# Substitutions in a nanobody against a Sarumanvirus DUF1737 protein

Target, a DUF1737 domain-containing protein from Sarumanvirus: MKRVAIDYLVLGEHGQSLSEFERVVLKHLLRGYELVGGPWHDPQRGCMRQAVVEYQDSEPATQHVQD

Starting nanobody binder, numbered sequentially like the target: QVQLVESGGGLVQPGGSLRLSCAASGSIYSNYRRGWYRQAPGKQRELVAHITSDGTIYYADSVKGRFTISRDNAKNTVYLQMNSLKPEDTAVYYCNERVRDSRLLSLSPDDDGDSWGQGTQVTVSS

Modelled complex:
Amino acid sequence: MKRVAIDYLVLGEHGQSLSEFERVVLKHLLRGYELVGGPWHDPQRGCMRQAVVEYQDSEPATQHVQD
Amino acid sequence: QVQLVESGGGLVQPGGSLRLSCAASGSIYSNYRRGWYRQAPGKQRELVAHITSDGTIYYADSVKGRFTISRDNAKNTVYLQMNSLKPEDTAVYYCNERVRDSRLLSLSPDDDGDSWGQGTQVTVSS
């Protein structure tokens, strides 16, 4: 099985408290996203940020020639 | 909650085309992902394509170049144009909406923000 990235986003918004940010990250983990690196502070927006990715398992494109 | 209604499925010959529609009603969200999943008998449900409210689009490799996802904001409807259909595209196609509004997600402990349509059958038969 080949893991294919099907979504990628950077969480965090201006005006979020730390607790709100943490809850949003947790909901993305529960939706099946995975963390990409650790969180960081975005000084331009004044908020925490976290990258996340979602994968989908896919059948390998080739094991032998299919055509 | 958003209600999603799919339409446009049917029976078509290989090489043919269909257009699926997914009309949304109910709550309006400004930040979301809407897309199409499909599930063939004996297989797991798989993402086919999705579009975000800011216009970011993804296609599964198996449909790239053949399928096009698009959105009509005035009708709150997302379309999947399916061209060059193959028998392996045969499946029930489901519309999904995933709320991405982080304030709603942070304030709604029991609302995961995903909504699903009831599905529309697409059959590609030689």

All structures and outcomes here come from computation, and no affinity was measured.

## 1. R33F + R100Y

Against the target, R33F + R100Y made for a far worse predicted binder than the template (the best design so far, initially the starting nanobody). Binder R33, in CDR1, had formed salt bridges with target D7 and E54, while R100, in CDR3, had rested against target L9. The mutant could not be placed reliably. Aromatic rings cannot replace a positive charge beside two acids, which may explain the loss.

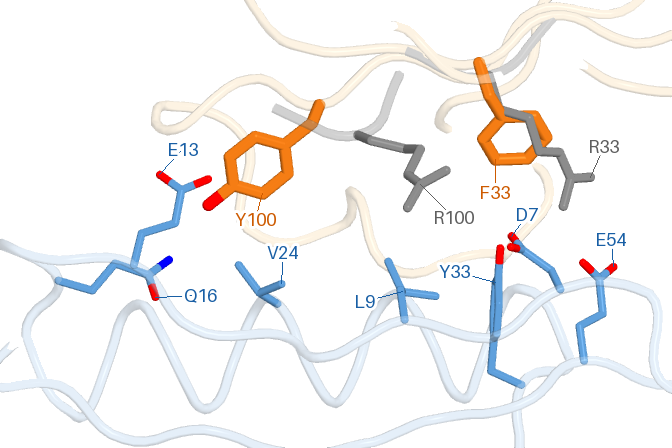
R33F + R100Y laid onto the template's pose near target D7, L9 and E54, with old side chains gray, new ones orange and target residues blue. In every panel, a dashed line is a polar contact in that particular model; the text counts only contacts that most of the models share.

## 2. V99I + S106N

The V99I + S106N mutant looked neither better nor worse than the template in the prediction. In CDR3, I99 kept the backbone hydrogen bond to target R31, a bond that needs no particular side chain. N106 lost serine's contacts with target E20 and R23, apparently at little cost. The template was kept.

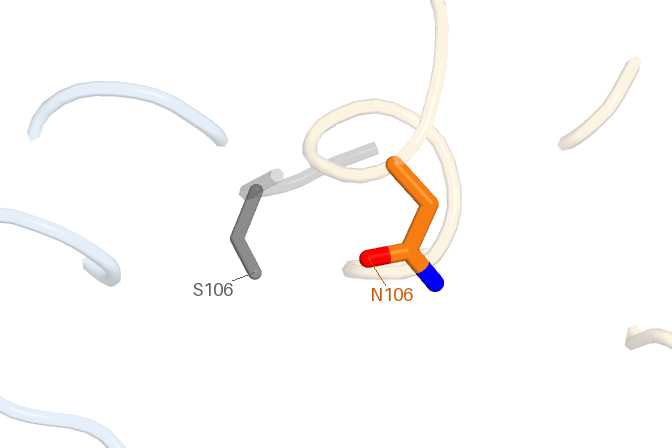
S106N, with the old binder laid onto the new pose and no target residue near enough to draw.

## 3. R98E + S102D

R98E + S102D weakened predicted affinity. In CDR3, R98 had formed a salt bridge with target E54 and a hydrogen bond with target Y33, and S102 had touched target E13. No reliable pose emerged, but both substitutions put an acid where the template met a target glutamate, so repulsion is a plausible cause.

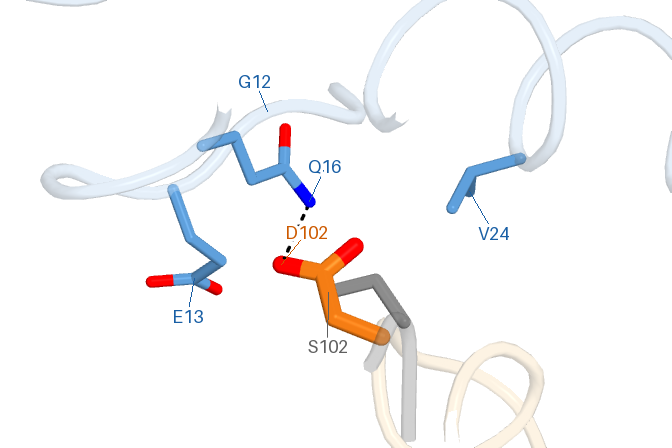
S102D near target E13, Q16 and V24.

## 4. V99L + S106D

V99L + S106D amounted to a neutral change in modelled binding. L99 held the backbone bond to target R31, while D106 made no lasting contact. The pose shifted: binder S108 and D111 lost their bonds to target K27, L105 moved from target R31 to E20 and R23, and L104 took its place. These exchanges may have balanced, and the template stayed.

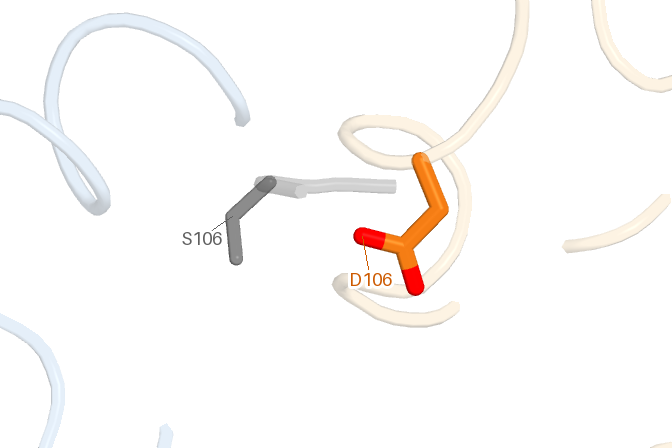
S106D, with the old binder laid onto the new pose and no target residue within drawing range.

## 5. S102Q + S106R

With S102Q + S106R applied, predicted binding stayed flat. The longer Q102 reached target L11 and V24 as well as E13, and hydrogen-bonded to the backbone of G12. R106 formed a salt bridge with target E20 but lost the backbone bond to R23. The added contacts brought no evident benefit, and neither substitution was retained.

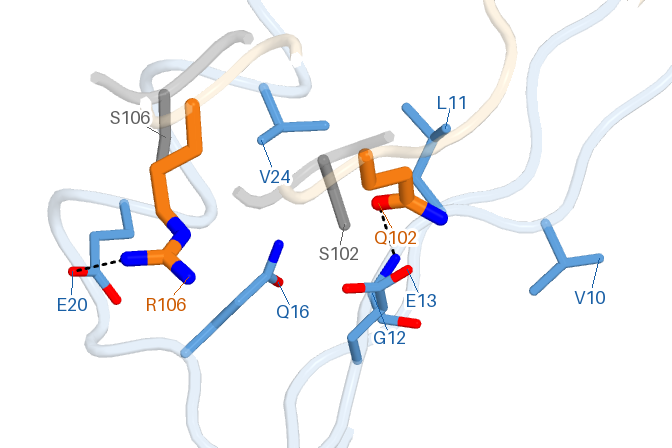
S102Q + S106R among target L11, G12, E13, E20 and V24.

## 6. R98Y + D112N

After R98Y + D112N, modelled binding moved neither up nor down. Y98 gave up the salt bridge to target E54 but lay against target H28, R31 and Y33, hydrogen-bonding to H28. The pose shifted, and binder V99 and N112 lost their backbone bonds to R31. Ring packing and relief from arginine–arginine repulsion may have offset those losses. The template was unchanged.

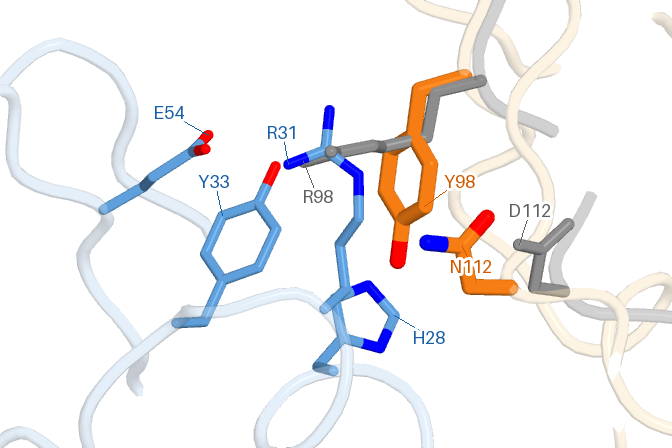
R98Y + D112N beside target H28, R31, Y33 and E54.

## 7. R103W + D112N

R103W + D112N made for a better predicted binder. In CDR3, R103 had made no lasting contact, whereas W103 lay against the target loop at E13, G15 and Q16. N112 preserved the backbone bond to target R31. A broad indole ring suits the exposed backbone around a glycine and probably helped, although it was not tested alone. This mutant became the template.

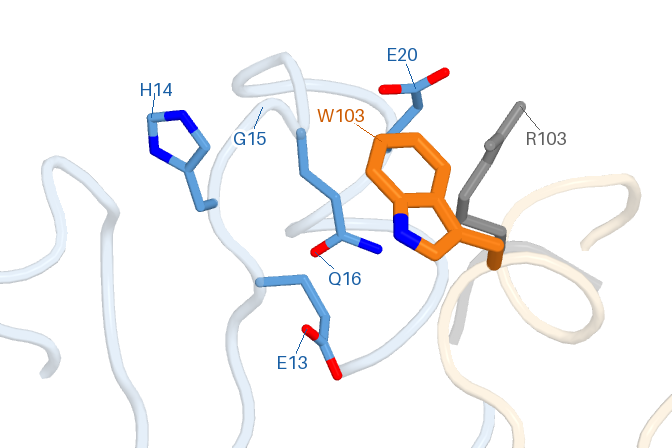
R103W at the target loop containing E13, G15 and Q16.

## 8. R33K + R100G

The R33K + R100G mutant looked like a worse binder than the template in the model. K33 paired with target D7 but not E54, perhaps because lysine lacks arginine's wide, forked tip. G100 had no side chain to cover target L9. Binder H50 also lost its hydrogen bond to the backbone of target I6, and W103 lost contact with E13.

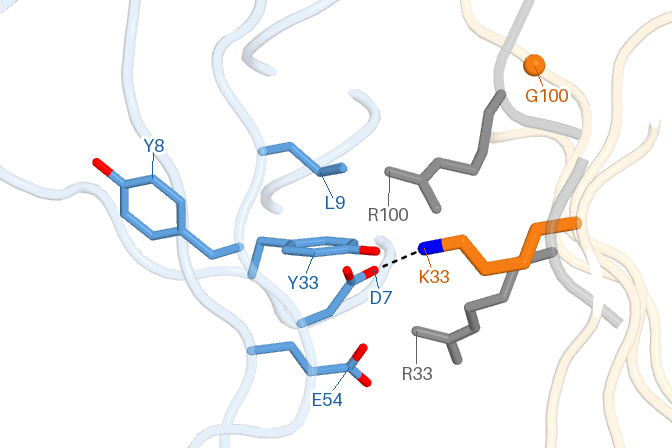
R33K + R100G near target D7, L9 and E54.

## 9. S102P + P109E

S102P + P109E improved predicted affinity. P102 still touched target E13 and now bonded to Q16 through its backbone. E109, also in CDR3, only grazed target K27, and binder N112 traded its bond to R31 for packing against K27. These small changes do not clearly explain the gain, though proline may have steadied the loop beside W103. Both substitutions entered the template.

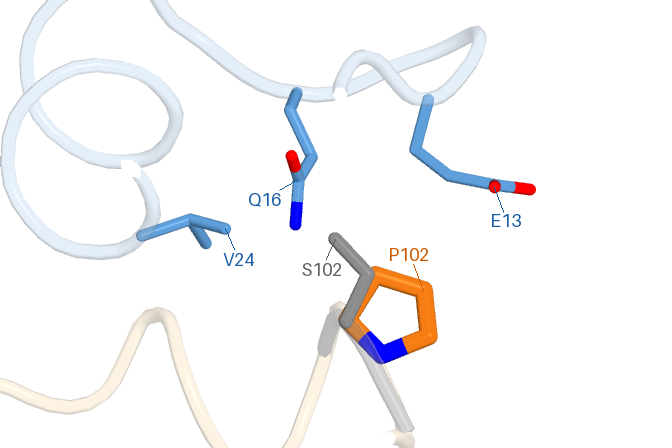
S102P beside target E13, Q16 and V24.

## 10. R98K + L107F

R98K + L107F amounted to a large downgrade in modelled binding. K98 still touched target R31 but lost the links to target Y33 and E54, without a ring like that of Y98 to compensate. F107, in CDR3, exchanged a backbone bond to target K27 for packing against E20. Either change could have been responsible, and a new salt bridge from binder R100 to target D7 did not rescue the mutant.

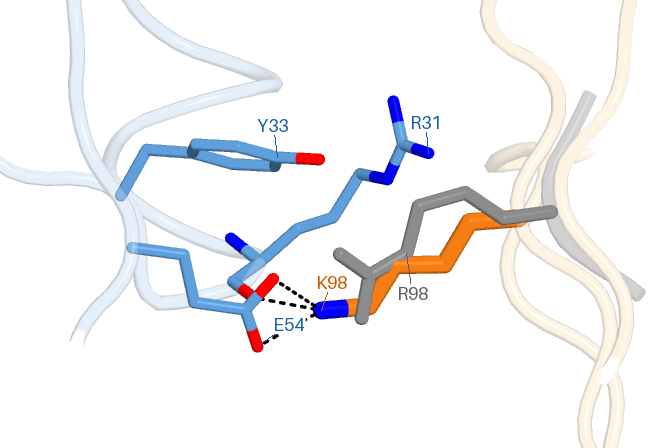
R98K near target R31, Y33 and E54.

## 11. R100L + L105F

With R100L + L105F applied, predicted binding fell sharply. Binder R100 had covered target L9, and L105 had fitted against K27 and R31 on the target helix. No dependable pose was obtained, so the cause remained uncertain. The ring may have been too bulky for the helix surface, or the loss of charge near target D7 may have hurt.

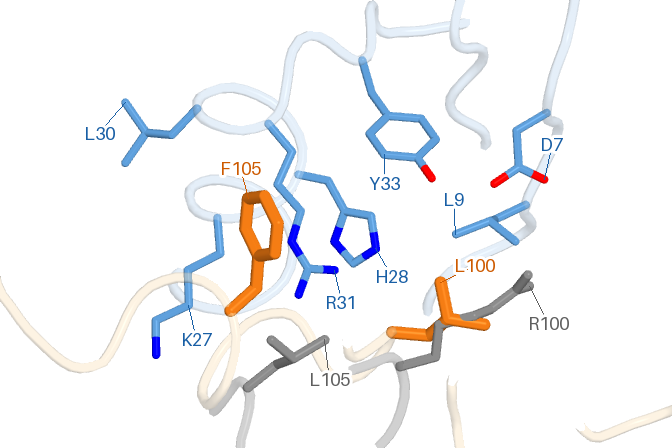
R100L + L105F laid onto the template's pose near target D7, L9, K27 and R31.

## 12. P102S + N112D

After P102S + N112D, modelled binding moved downward. Both substitutions restored starting residues. S102 still contacted target E13 and Q16, while D112 lost the packing against target K27 and only brushed R31. Binder K43 and R100 gained salt bridges to target E59 and D7, to no net benefit. The result supported keeping P102 and N112 together, without separating their contributions.

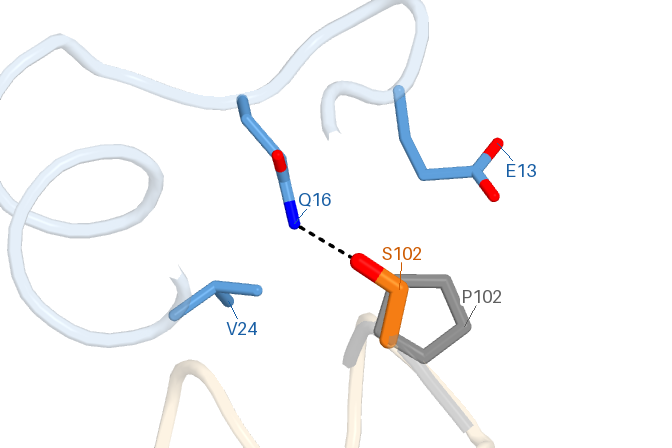
P102S beside target E13, Q16 and V24.

## 13. T52S + L107K

T52S + L107K made for a better binder in the prediction. Position 52, in CDR2, had no steady target contact before or after, and K107 lost leucine's backbone bond to target K27. The benefit was therefore probably indirect: binder R100 gained a salt bridge to target D7, and N112 formed hydrogen bonds to target K27 and R31. Both substitutions were carried forward.

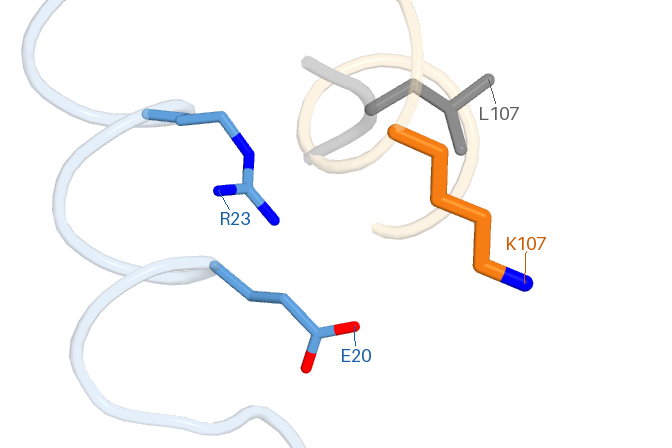
L107K near target E20 and R23.

## 14. V99P + D111G

The V99P + D111G mutant looked about equal to the template in predicted binding. P99 kept the backbone bond to target R31. G111 gained one to target K27, where D111 had made no lasting contact, and binder D114 formed a salt bridge with R31. N112 lost its hydrogen bond to K27 but settled against target L30 and R31. The changes seemingly cancelled, and the template stayed.

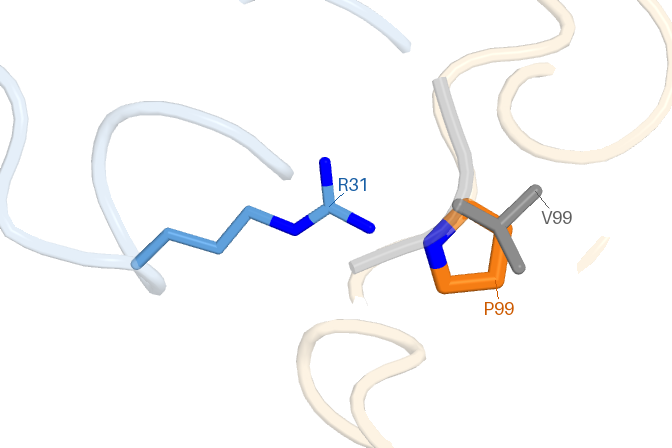
V99P beside target R31.

## 15. V99P + L104F

V99P + L104F weakened predicted affinity. P99 again held its bond to target R31. In CDR3, L104 had grazed target K27, whereas F104 found no steady partner. Binder N112 lost its hydrogen bond to K27, this time with no new contacts in return, which may account for the decline.

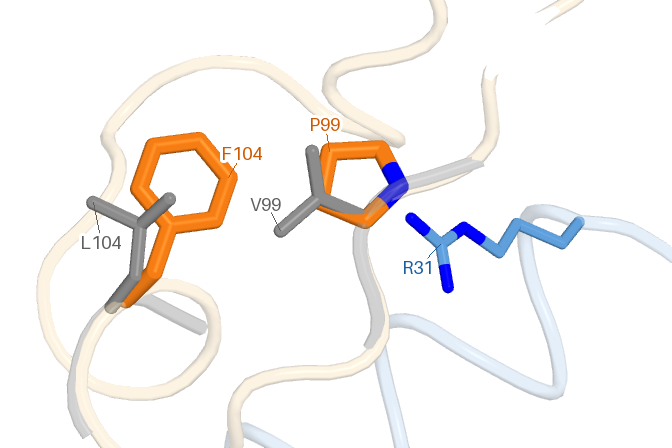
V99P + L104F, with target R31 drawn.

## 16. V99P + E109M

V99P + E109M amounted to a downgrade in modelled binding. P99 retained its backbone bond, and M109 packed against target R23 and L26, where E109 had made no lasting contact. The contacts did not explain the loss. Removing an acid near the basic target R23 and K27 may have mattered, as may the proline.

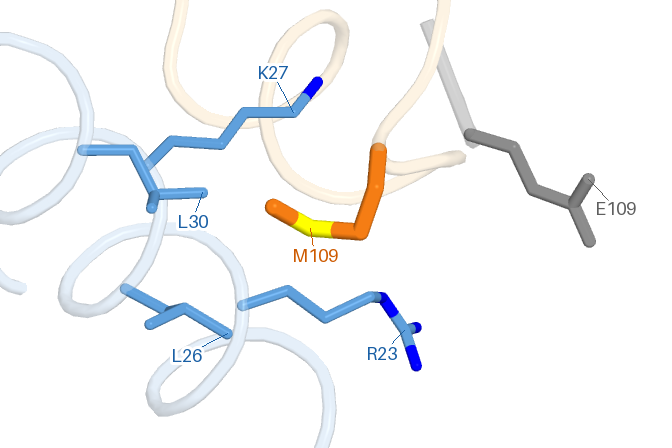
E109M near target R23, L26, K27 and L30.

## 17. R33T + Y58F

With R33T + Y58F applied, predicted binding went down. F58, in CDR2, packed against target I6 as tyrosine had, but the short, neutral T33 lost both salt bridges to target D7 and E54, the likelier cause. Binder R98 and N112 also lost hydrogen bonds to target Y33 and K27, despite new backbone bonds from binder D111 and G113.

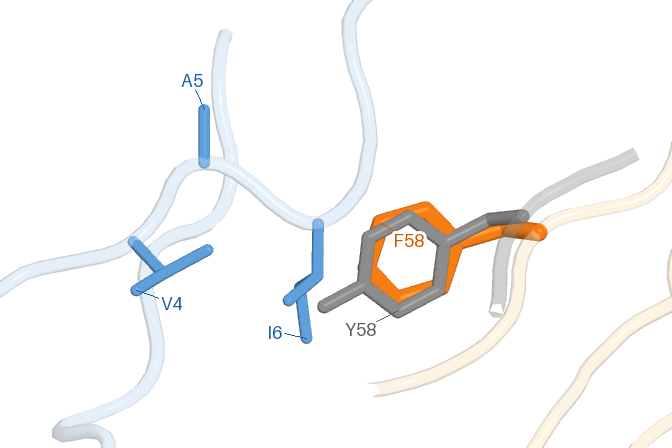
Y58F beside target V4, A5 and I6.

## The final design

Mutant 13 was the best overall, carrying T52S + S102P + R103W + L107K + P109E + D112N. It was predicted to bind far better than the starting nanobody, with moderate confidence in its interface.

Final sequence: QVQLVESGGGLVQPGGSLRLSCAASGSIYSNYRRGWYRQAPGKQRELVAHISSDGTIYYADSVKGRFTISRDNAKNTVYLQMNSLKPEDTAVYYCNERVRDPWLLSKSEDDNGDSWGQGTQVTVSS

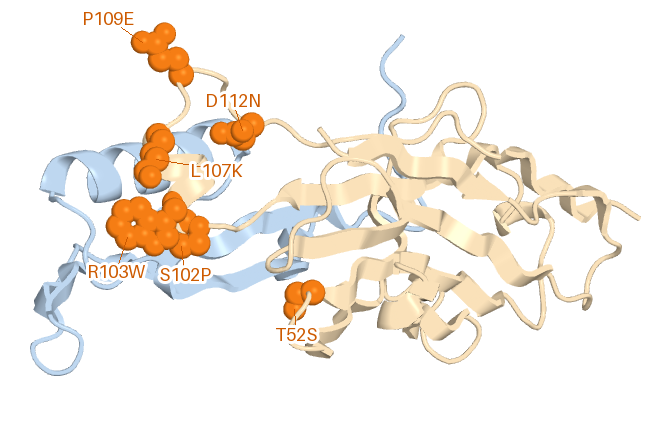
The final complex, with the target pale blue, the binder pale orange and side chains that differ from the start as orange spheres.

## What the target wants

The predictions favored arginines at binder positions 33, 98 and 100, facing target D7 and E54. Every mutant replacing R33 or R100 fared worse, though always alongside another substitution. At 98, tyrosine was tolerated, whereas mutants with lysine or glutamate declined. Binder L47, H50 and Y58 held the target strand at I6 throughout the start and finish of the series, with L47 and Y58 supplying nonpolar packing.

At the target's E13–Q16 loop, the models favored proline at binder position 102 followed by a broad tryptophan ring at 103. Along the target helix, they favored L105 against K27 and R31 and backbone hydrogen bonds from CDR3, with a neutral asparagine at 112. Positions 99 and 106 accepted several side chains without gain.

The predictions argued against acids facing target E13 or E54, and against the phenylalanine-bearing mutants at binder positions 104, 105 and 107, although paired substitutions left individual blame uncertain. Extra contacts alone did not reliably improve predicted binding.